User: A phenylalanine sits in a loop near the end of my target, the MGS-like domain of the carbamoyl phosphate synthase large chain from Streptococcus agalactiae serotype Ia. How does my minibinder meet it?

Target: LHMPDYGNIVFTVDDTDKEEALELAKVYQSIGYRIYATQGTAIYFDANGLETVLVGKLGENDRNHIPDLIKNGKIQAVINTVGQNNIDNHDALIIRRSAIEQGVPLFTSLDTAHAMFKVLESRAFTLKVLD

Starting binder: DDDYEIQAFALEDEDGNELIFPQIYPLKLKESKMGIYFLDAKTGKLNPVITFYHDKNGKLIKTEKFPLPGFDKIFD

Co-folded model of the target and the binder:
């Protein structure tokens, strides 16, 4: 996998995290990442001036949805958070498993994703896929 | 009920040292500790760099920083 400089990063986050995620997406975009987002996240990002590539969580039409994009190597990182009130979070579990199975970096906390940005920004390290 | 799958990915510097991001794949929301670790290529020693503690709702409740040469400026 080639992730030294930039790539496609997917944001699909809980409503309570969208404001913080917007700021994180801006900093990832600033170092060359293209921002992909699911509908709710994409609407929030667009309303706040951040253009994204819209993707589906699970595709009934099997087109432009996260598990397929991950399996086809189109996604280099996934940021997914869930909230306490998100009892119907089976989509998140499927997305997370897809990322893990394909060796795609998965962040379930915005704090760790921000730490990754700081490391990438430093240019001292490059991504290495384990296994 | 409290199932986790843990995976890690790494970043590598010019000298072969690794910065390791452990992942937790929780099937349910649960308290978590997420640490970033430095693997020294010369000694093979794994050193913590920063650890985030989150409650069951994913809210950050504690951060621990571990001074290592070259990382104090990256994470403060």
């Amino acid at each position: 996998l080639h992730m030294p400089d930039y790539g496609n990063i997917v944001f699909t986050v809980d409503d309570t995290d969208k404001e913080e995620a917007l700021e994180l997406a801006k900093v990832y975009q600033s170092i060359g990442y293209r921002i992909y987002a699911t509908q709710g996240t994409a609407i929030y990002f667009d309303a706040n001036g951040l253009e994204t590539v819209l993707v589906g969580k699970l595709g009934e039409n099997d087109r432009n949805h996260i598990p397929d994009l991950i399996k086809n190597g189109k996604i280099q990182a996934v940021i997914n958070t869930v909230g306490q009130n998100n009892i119907d979070n089976h989509d998140a579990l499927i997305i997370r498993r897809s990322a893990i199975e394909q060796g795609v970096p998965l962040f379930t906390s915005l704090d760790t994703a921000h730490a990754m940005f700081k490391v990438l920004e430093s240019r001292a390290f490059t991504l290495k896929v384990l296994d | 009920d409290d199932d986790y799958e843990i995976q890690a990915f790494a970043l590598e510097d010019e000298d072969g040292n690794e910065l390791i991001f452990p992942q937790i794949y929780p099937l349910k929301l649960k308290e978590s500790k997420m640490g970033i670790y430095f693997l020294d290529a010369k000694t093979g020693k794994l050193n913590p760099v920063i650890t985030f503690y989150h409650d069951k709702n994913g809210k950050l409740i504690k951060t621990e920083k571990f001074p290592l040469p070259g990382f104090d400026k990256i994470f403060d």

Expert: That is target F125, contacted by binder residues including L11, L19 and F38. All structures and binding effects here are predicted rather than measured. Each step makes substitutions in the parent, the best binder so far.

User: What comes of E to D at position 5, I to V at 6, A to E at 41 and H to E at 54?

Expert: Predicted affinity decreases sharply, with no reliable pose. The parent's E5 forms a salt bridge with target R97, and its H54 hydrogen-bonds to target S109 and D111. Glutamate might repel D111, but its effect isn't isolated.

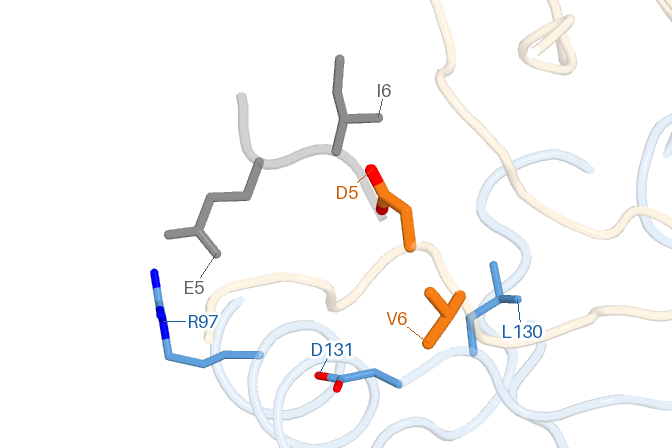
E to D at position 5 and I to V at 6 are overlaid on the parent's pose, old side chains gray, new orange, and target R97, L130 and D131 blue. Here and below, any dashes link polar atoms that lie close in one sampled model; the text counts only contacts that most of the models share.

User: And A to E at position 10?

Expert: It scores far below the parent. Alanine, in the first strand, pairs its backbone with target K128 and touches target L130. A charge may suit that leucine poorly, though the variant's placement is uncertain.

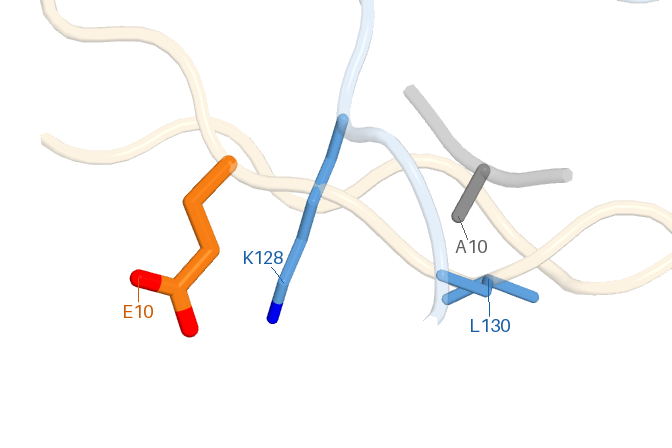
A to E at position 10, overlaid on the parent's pose by target K128 and L130.

User: F to I at position 9, F to Q at 21, Y to R at 25 and L to F at 27?

Expert: Predicted affinity decreases. Both original phenylalanines contact target M116, while the tyrosine lies against target R96, R97 and I100. Losing aromatic packing could matter, but the new contacts are unresolved.

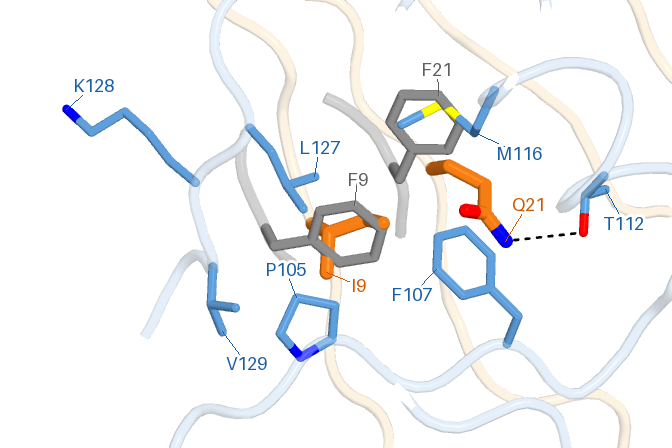
F to I at position 9 and F to Q at 21, with target P105, F107 and M116.

User: F to Y at position 21, with L to F at 27?

Expert: The modelled interface deteriorates greatly, leaving no dependable pose. A hydroxyl may be unwelcome against target M116, or the new ring may crowd target L93, which leucine only grazes.

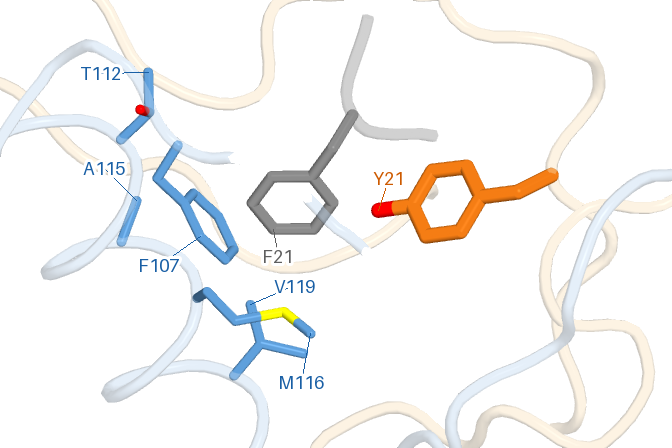
F to Y at position 21, overlaid on the parent's pose near target F107 and M116.

User: E to D at position 5, Q to T at 23, L to F at 68 and G to Q at 70?

Expert: Predicted affinity is essentially unchanged, and the parent stays. The salt bridge to target R97 disappears, and threonine touches target L106 without glutamine's hydrogen bond, so neither bond seems essential. Binder positions 68 and 70 make no lasting contact.

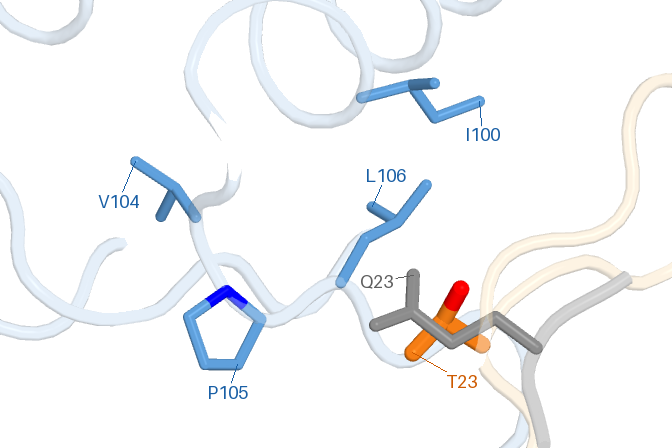
Q to T at position 23, beside target P105 and L106.

User: I to K at position 74?

Expert: Predicted affinity decreases steeply. This loop isoleucine rests on target helix residues K118, V119 and S122. Lysine plausibly sacrifices nonpolar packing and repels K118, although no trustworthy pose confirms it.

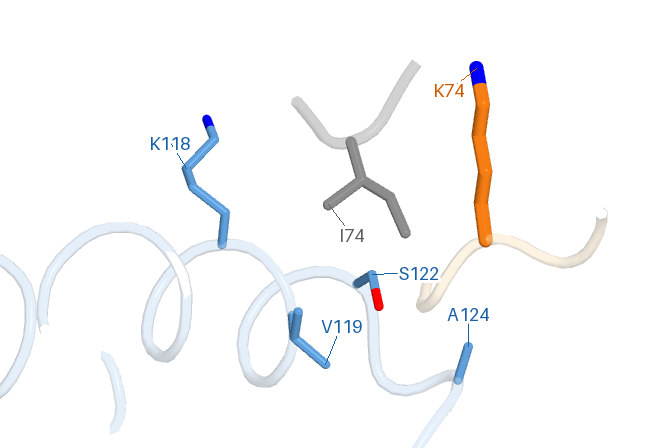
I to K at position 74, overlaid on the parent's pose by target K118, V119 and S122.

User: A to I at position 8, E to K at 18, P to A at 22 and L to I at 27?

Expert: The modelled interface improves, making this the parent. Where leucine grazes target L93, isoleucine 27 packs against both L93 and R96. That may outweigh binder position 18 trading its salt bridge with target K128 for a like charge. Binder position 8 still only brushes the target, and 22 has no steady contact. No substitution can take sole credit.

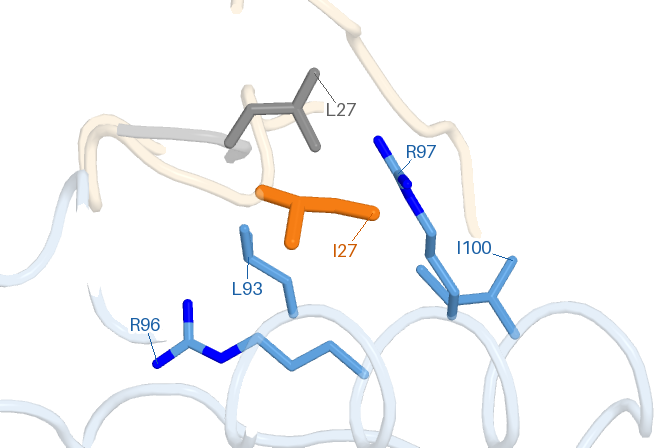
L to I at position 27, with target L93 and R96.

User: I to V at position 6 and N to Y at 57?

Expert: This scores far above the parent and replaces it. Neither position has a steady contact beforehand. Valine still has none, but tyrosine lies against target loop residues G83 and Q84, suggesting its broad ring adds useful packing. Binder Q23 also gains a hydrogen bond to target T108.

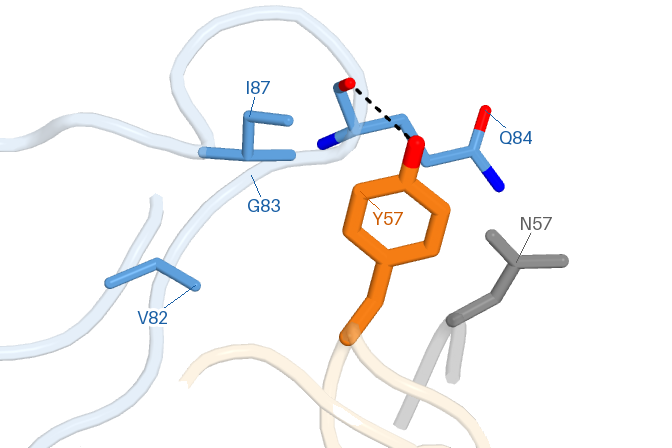
N to Y at position 57, beside target V82, G83 and Q84.

User: F to T at position 9, F to P at 52, Y to F at 57 and F to V at 71?

Expert: A large decrease in predicted affinity follows, without a clear pose. The replaced phenylalanines cover target P105, F107, T112, A115 and F125. Smaller residues probably cover less, and proline may disrupt the binder's fourth strand.

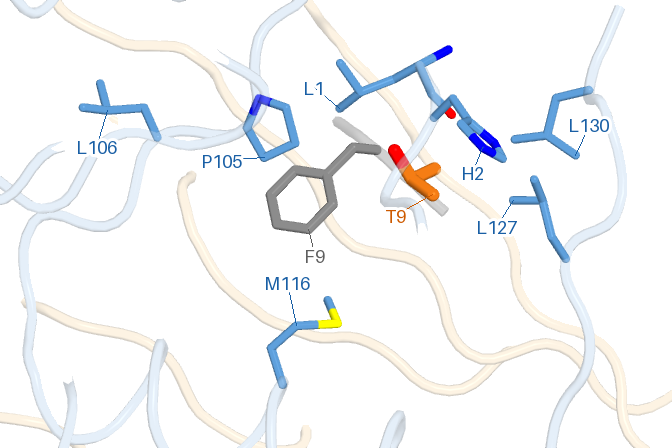
F to T at position 9, with target P105 and M116.

User: A to Y at position 10, I to R at 27, L to F at 29 and K to L at 59?

Expert: That step scores far below the parent and cannot be placed reliably. It removes binder K59's salt bridge to target D17, puts charge near target I100, and adds bulk by target L130 and V82. Any could contribute.

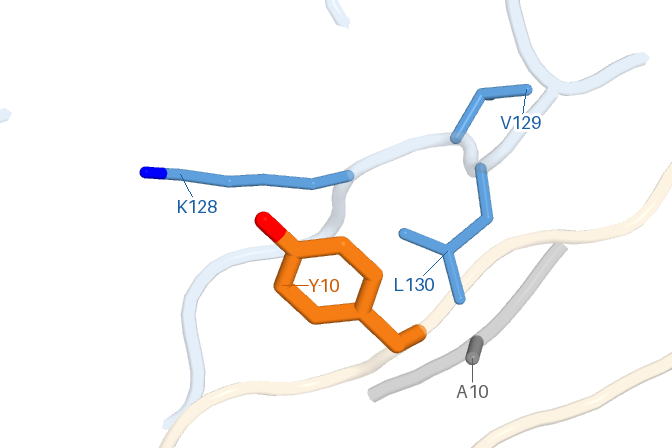
A to Y at position 10, with target K128 and L130.

User: F to R at position 38 and H to N at 54?

Expert: The modelled interface deteriorates markedly. Asparagine keeps histidine's hydrogen bonds to target S109 and D111, whereas arginine loses the third strand's contact with target F125. That lost aromatic pairing is the likelier cause.

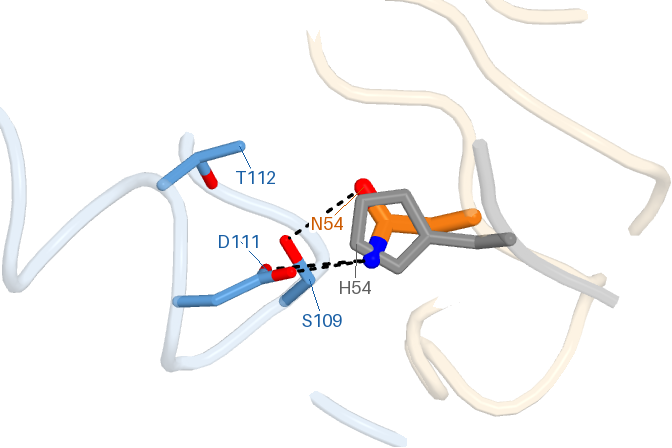
H to N at position 54, beside target S109 and D111.

User: K to P at position 56?

Expert: Predicted affinity increases, and proline is carried forward. Lysine has no stable contact and proline merely brushes target V82, so contacts explain little. Proline may stiffen the loop holding binder Y57.

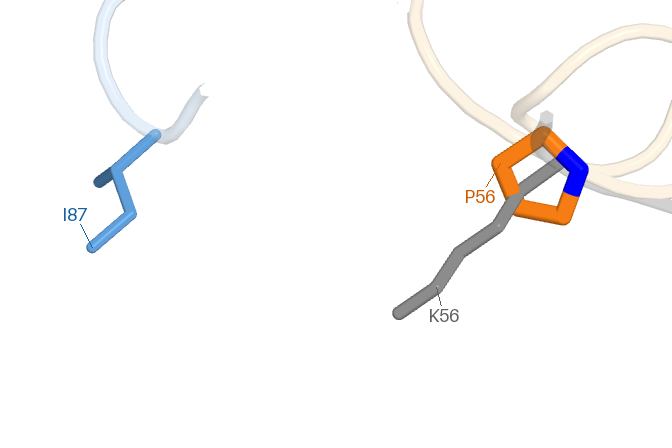
K to P at position 56, with target I87.

User: F to Y at position 9 and F to N at 52?

Expert: The pair scores far below the parent, its pose uncertain. A hydroxyl may disturb the nonpolar target patch of P105, F107 and M116, while asparagine offers less surface to target D111, T112 and A115.

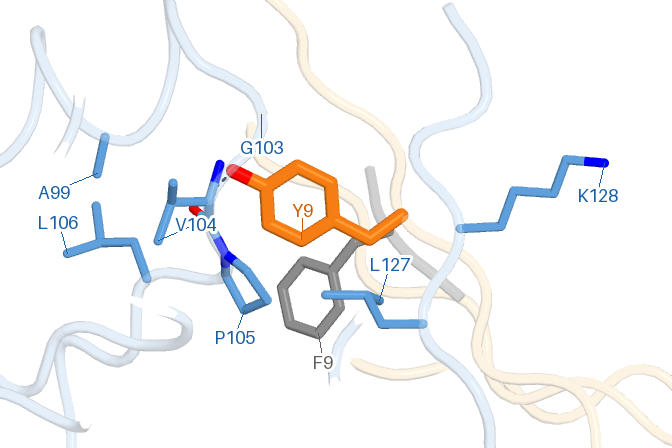
F to Y at position 9, near target P105 and L106.

User: E to Y at position 12 and Y to H at 57?

Expert: Predicted affinity decreases greatly. Position 12 retains its backbone bond to target T126 and packing against target K128. Histidine keeps target Q84 but loses V82 and G83, suggesting the larger ring matters.

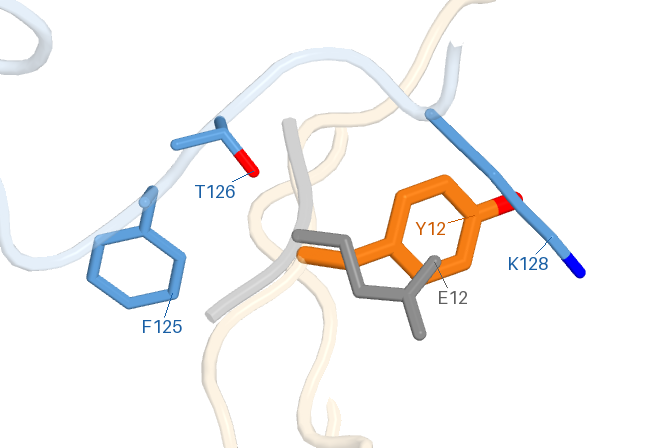
E to Y at position 12, beside target T126 and K128.

User: I to V at position 27, D to K at 40, I to A at 50 and L to S at 60?

Expert: The modelled interface deteriorates substantially. The shorter valine holds target L93 and R97 but loses R96 and I100. The other positions have little or no target contact either way, though they could affect the binder's fold.

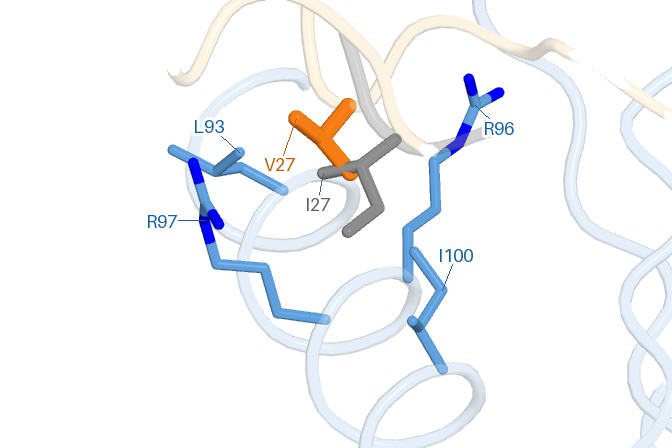
I to V at position 27, with target L93, R96, R97 and I100.

User: Q to G at position 23, I to L at 27, M to R at 34 and L to S at 60?

Expert: It scores far below the parent, with no settled pose. Glycine cannot supply glutamine's side-chain hydrogen bonding at target T108, leucine reshapes the packing at target L93, and arginine brings charge where methionine meets target T112. Their effects can't be separated.

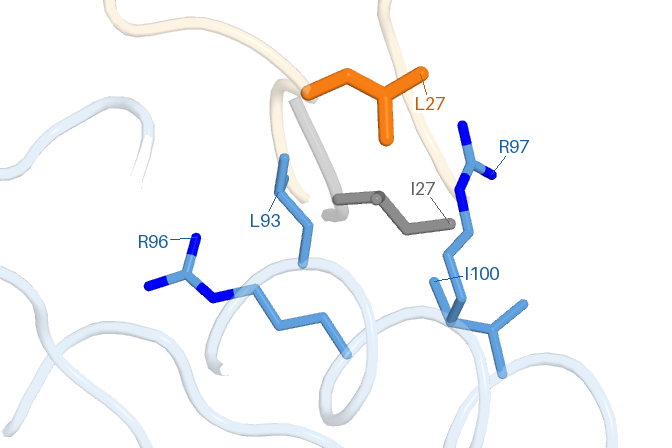
I to L at position 27, with target L93, R96, R97 and I100.

User: F to M at position 9 and I to A at 74?

Expert: Predicted affinity decreases sharply. Methionine keeps target P105 and F107 but loses M116, while alanine loses target V119 and hardly reaches K118. Thinner packing at either site could be responsible.

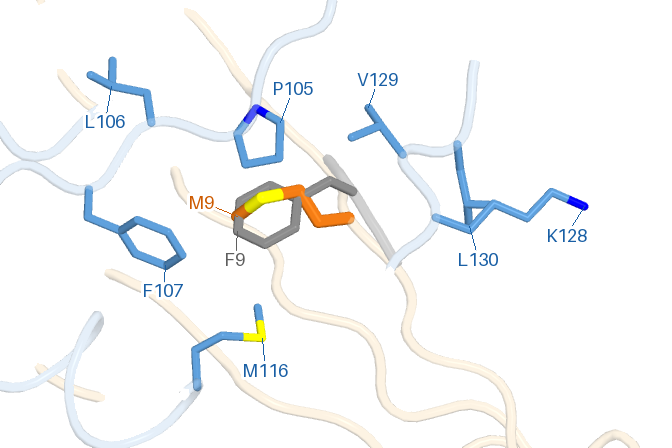
F to M at position 9, near target P105, F107 and M116.

User: A to L at position 10?

Expert: The modelled interface deteriorates severely. Leucine preserves the backbone bond to target K128 and contact with target L130, so local contacts don't explain it. Elsewhere, binder Q7 and P26 lose target I100. Since glutamate also fares poorly here, as does tyrosine in combination, size may be the problem.

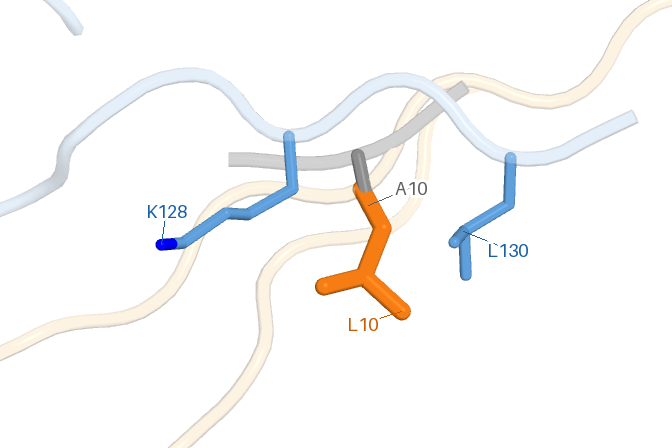
A to L at position 10, beside target K128 and L130.

User: Which design comes out best, and what does this target want?

Expert: The best scores far above the start. It carries V6, I8, K18, A22, I27, P56 and Y57.

Final binder: DDDYEVQIFALEDEDGNKLIFAQIYPIKLKESKMGIYFLDAKTGKLNPVITFYHDPYGKLIKTEKFPLPGFDKIFD

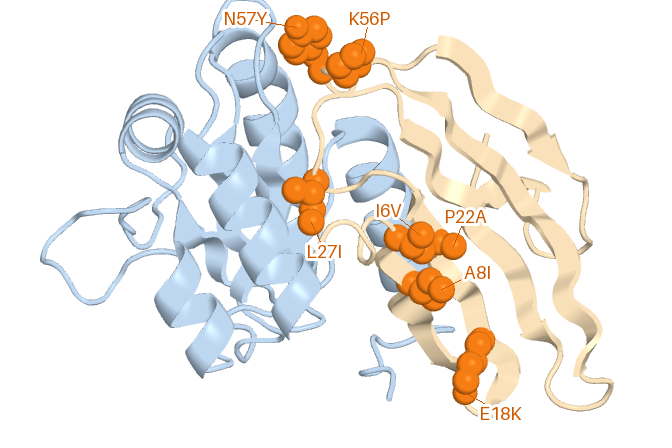
The final complex, with target pale blue, binder pale orange and substituted side chains as orange spheres.

The predictions favor a binder strand whose positions 10 and 12 pair with the backbone of target K128 and T126, with a small alanine at 10. They favor nonpolar cover from binder F9, L11 and F21 around target M116, from binder F38 on target F125, and from binder F52 and I74 along the target helix spanning D111 to V119. In the binder's loops, they favor isoleucine at 27 against the target helix bearing L93 and I100, proline at 56, and tyrosine at 57 over target V82 to Q84.

They disfavor enlarging binder position 10, placing lysine at 74, and making the main packing residues smaller or more polar. Only positions 10, 56 and 74 are changed alone, so the other preferences are inferred from contacts and combined substitutions.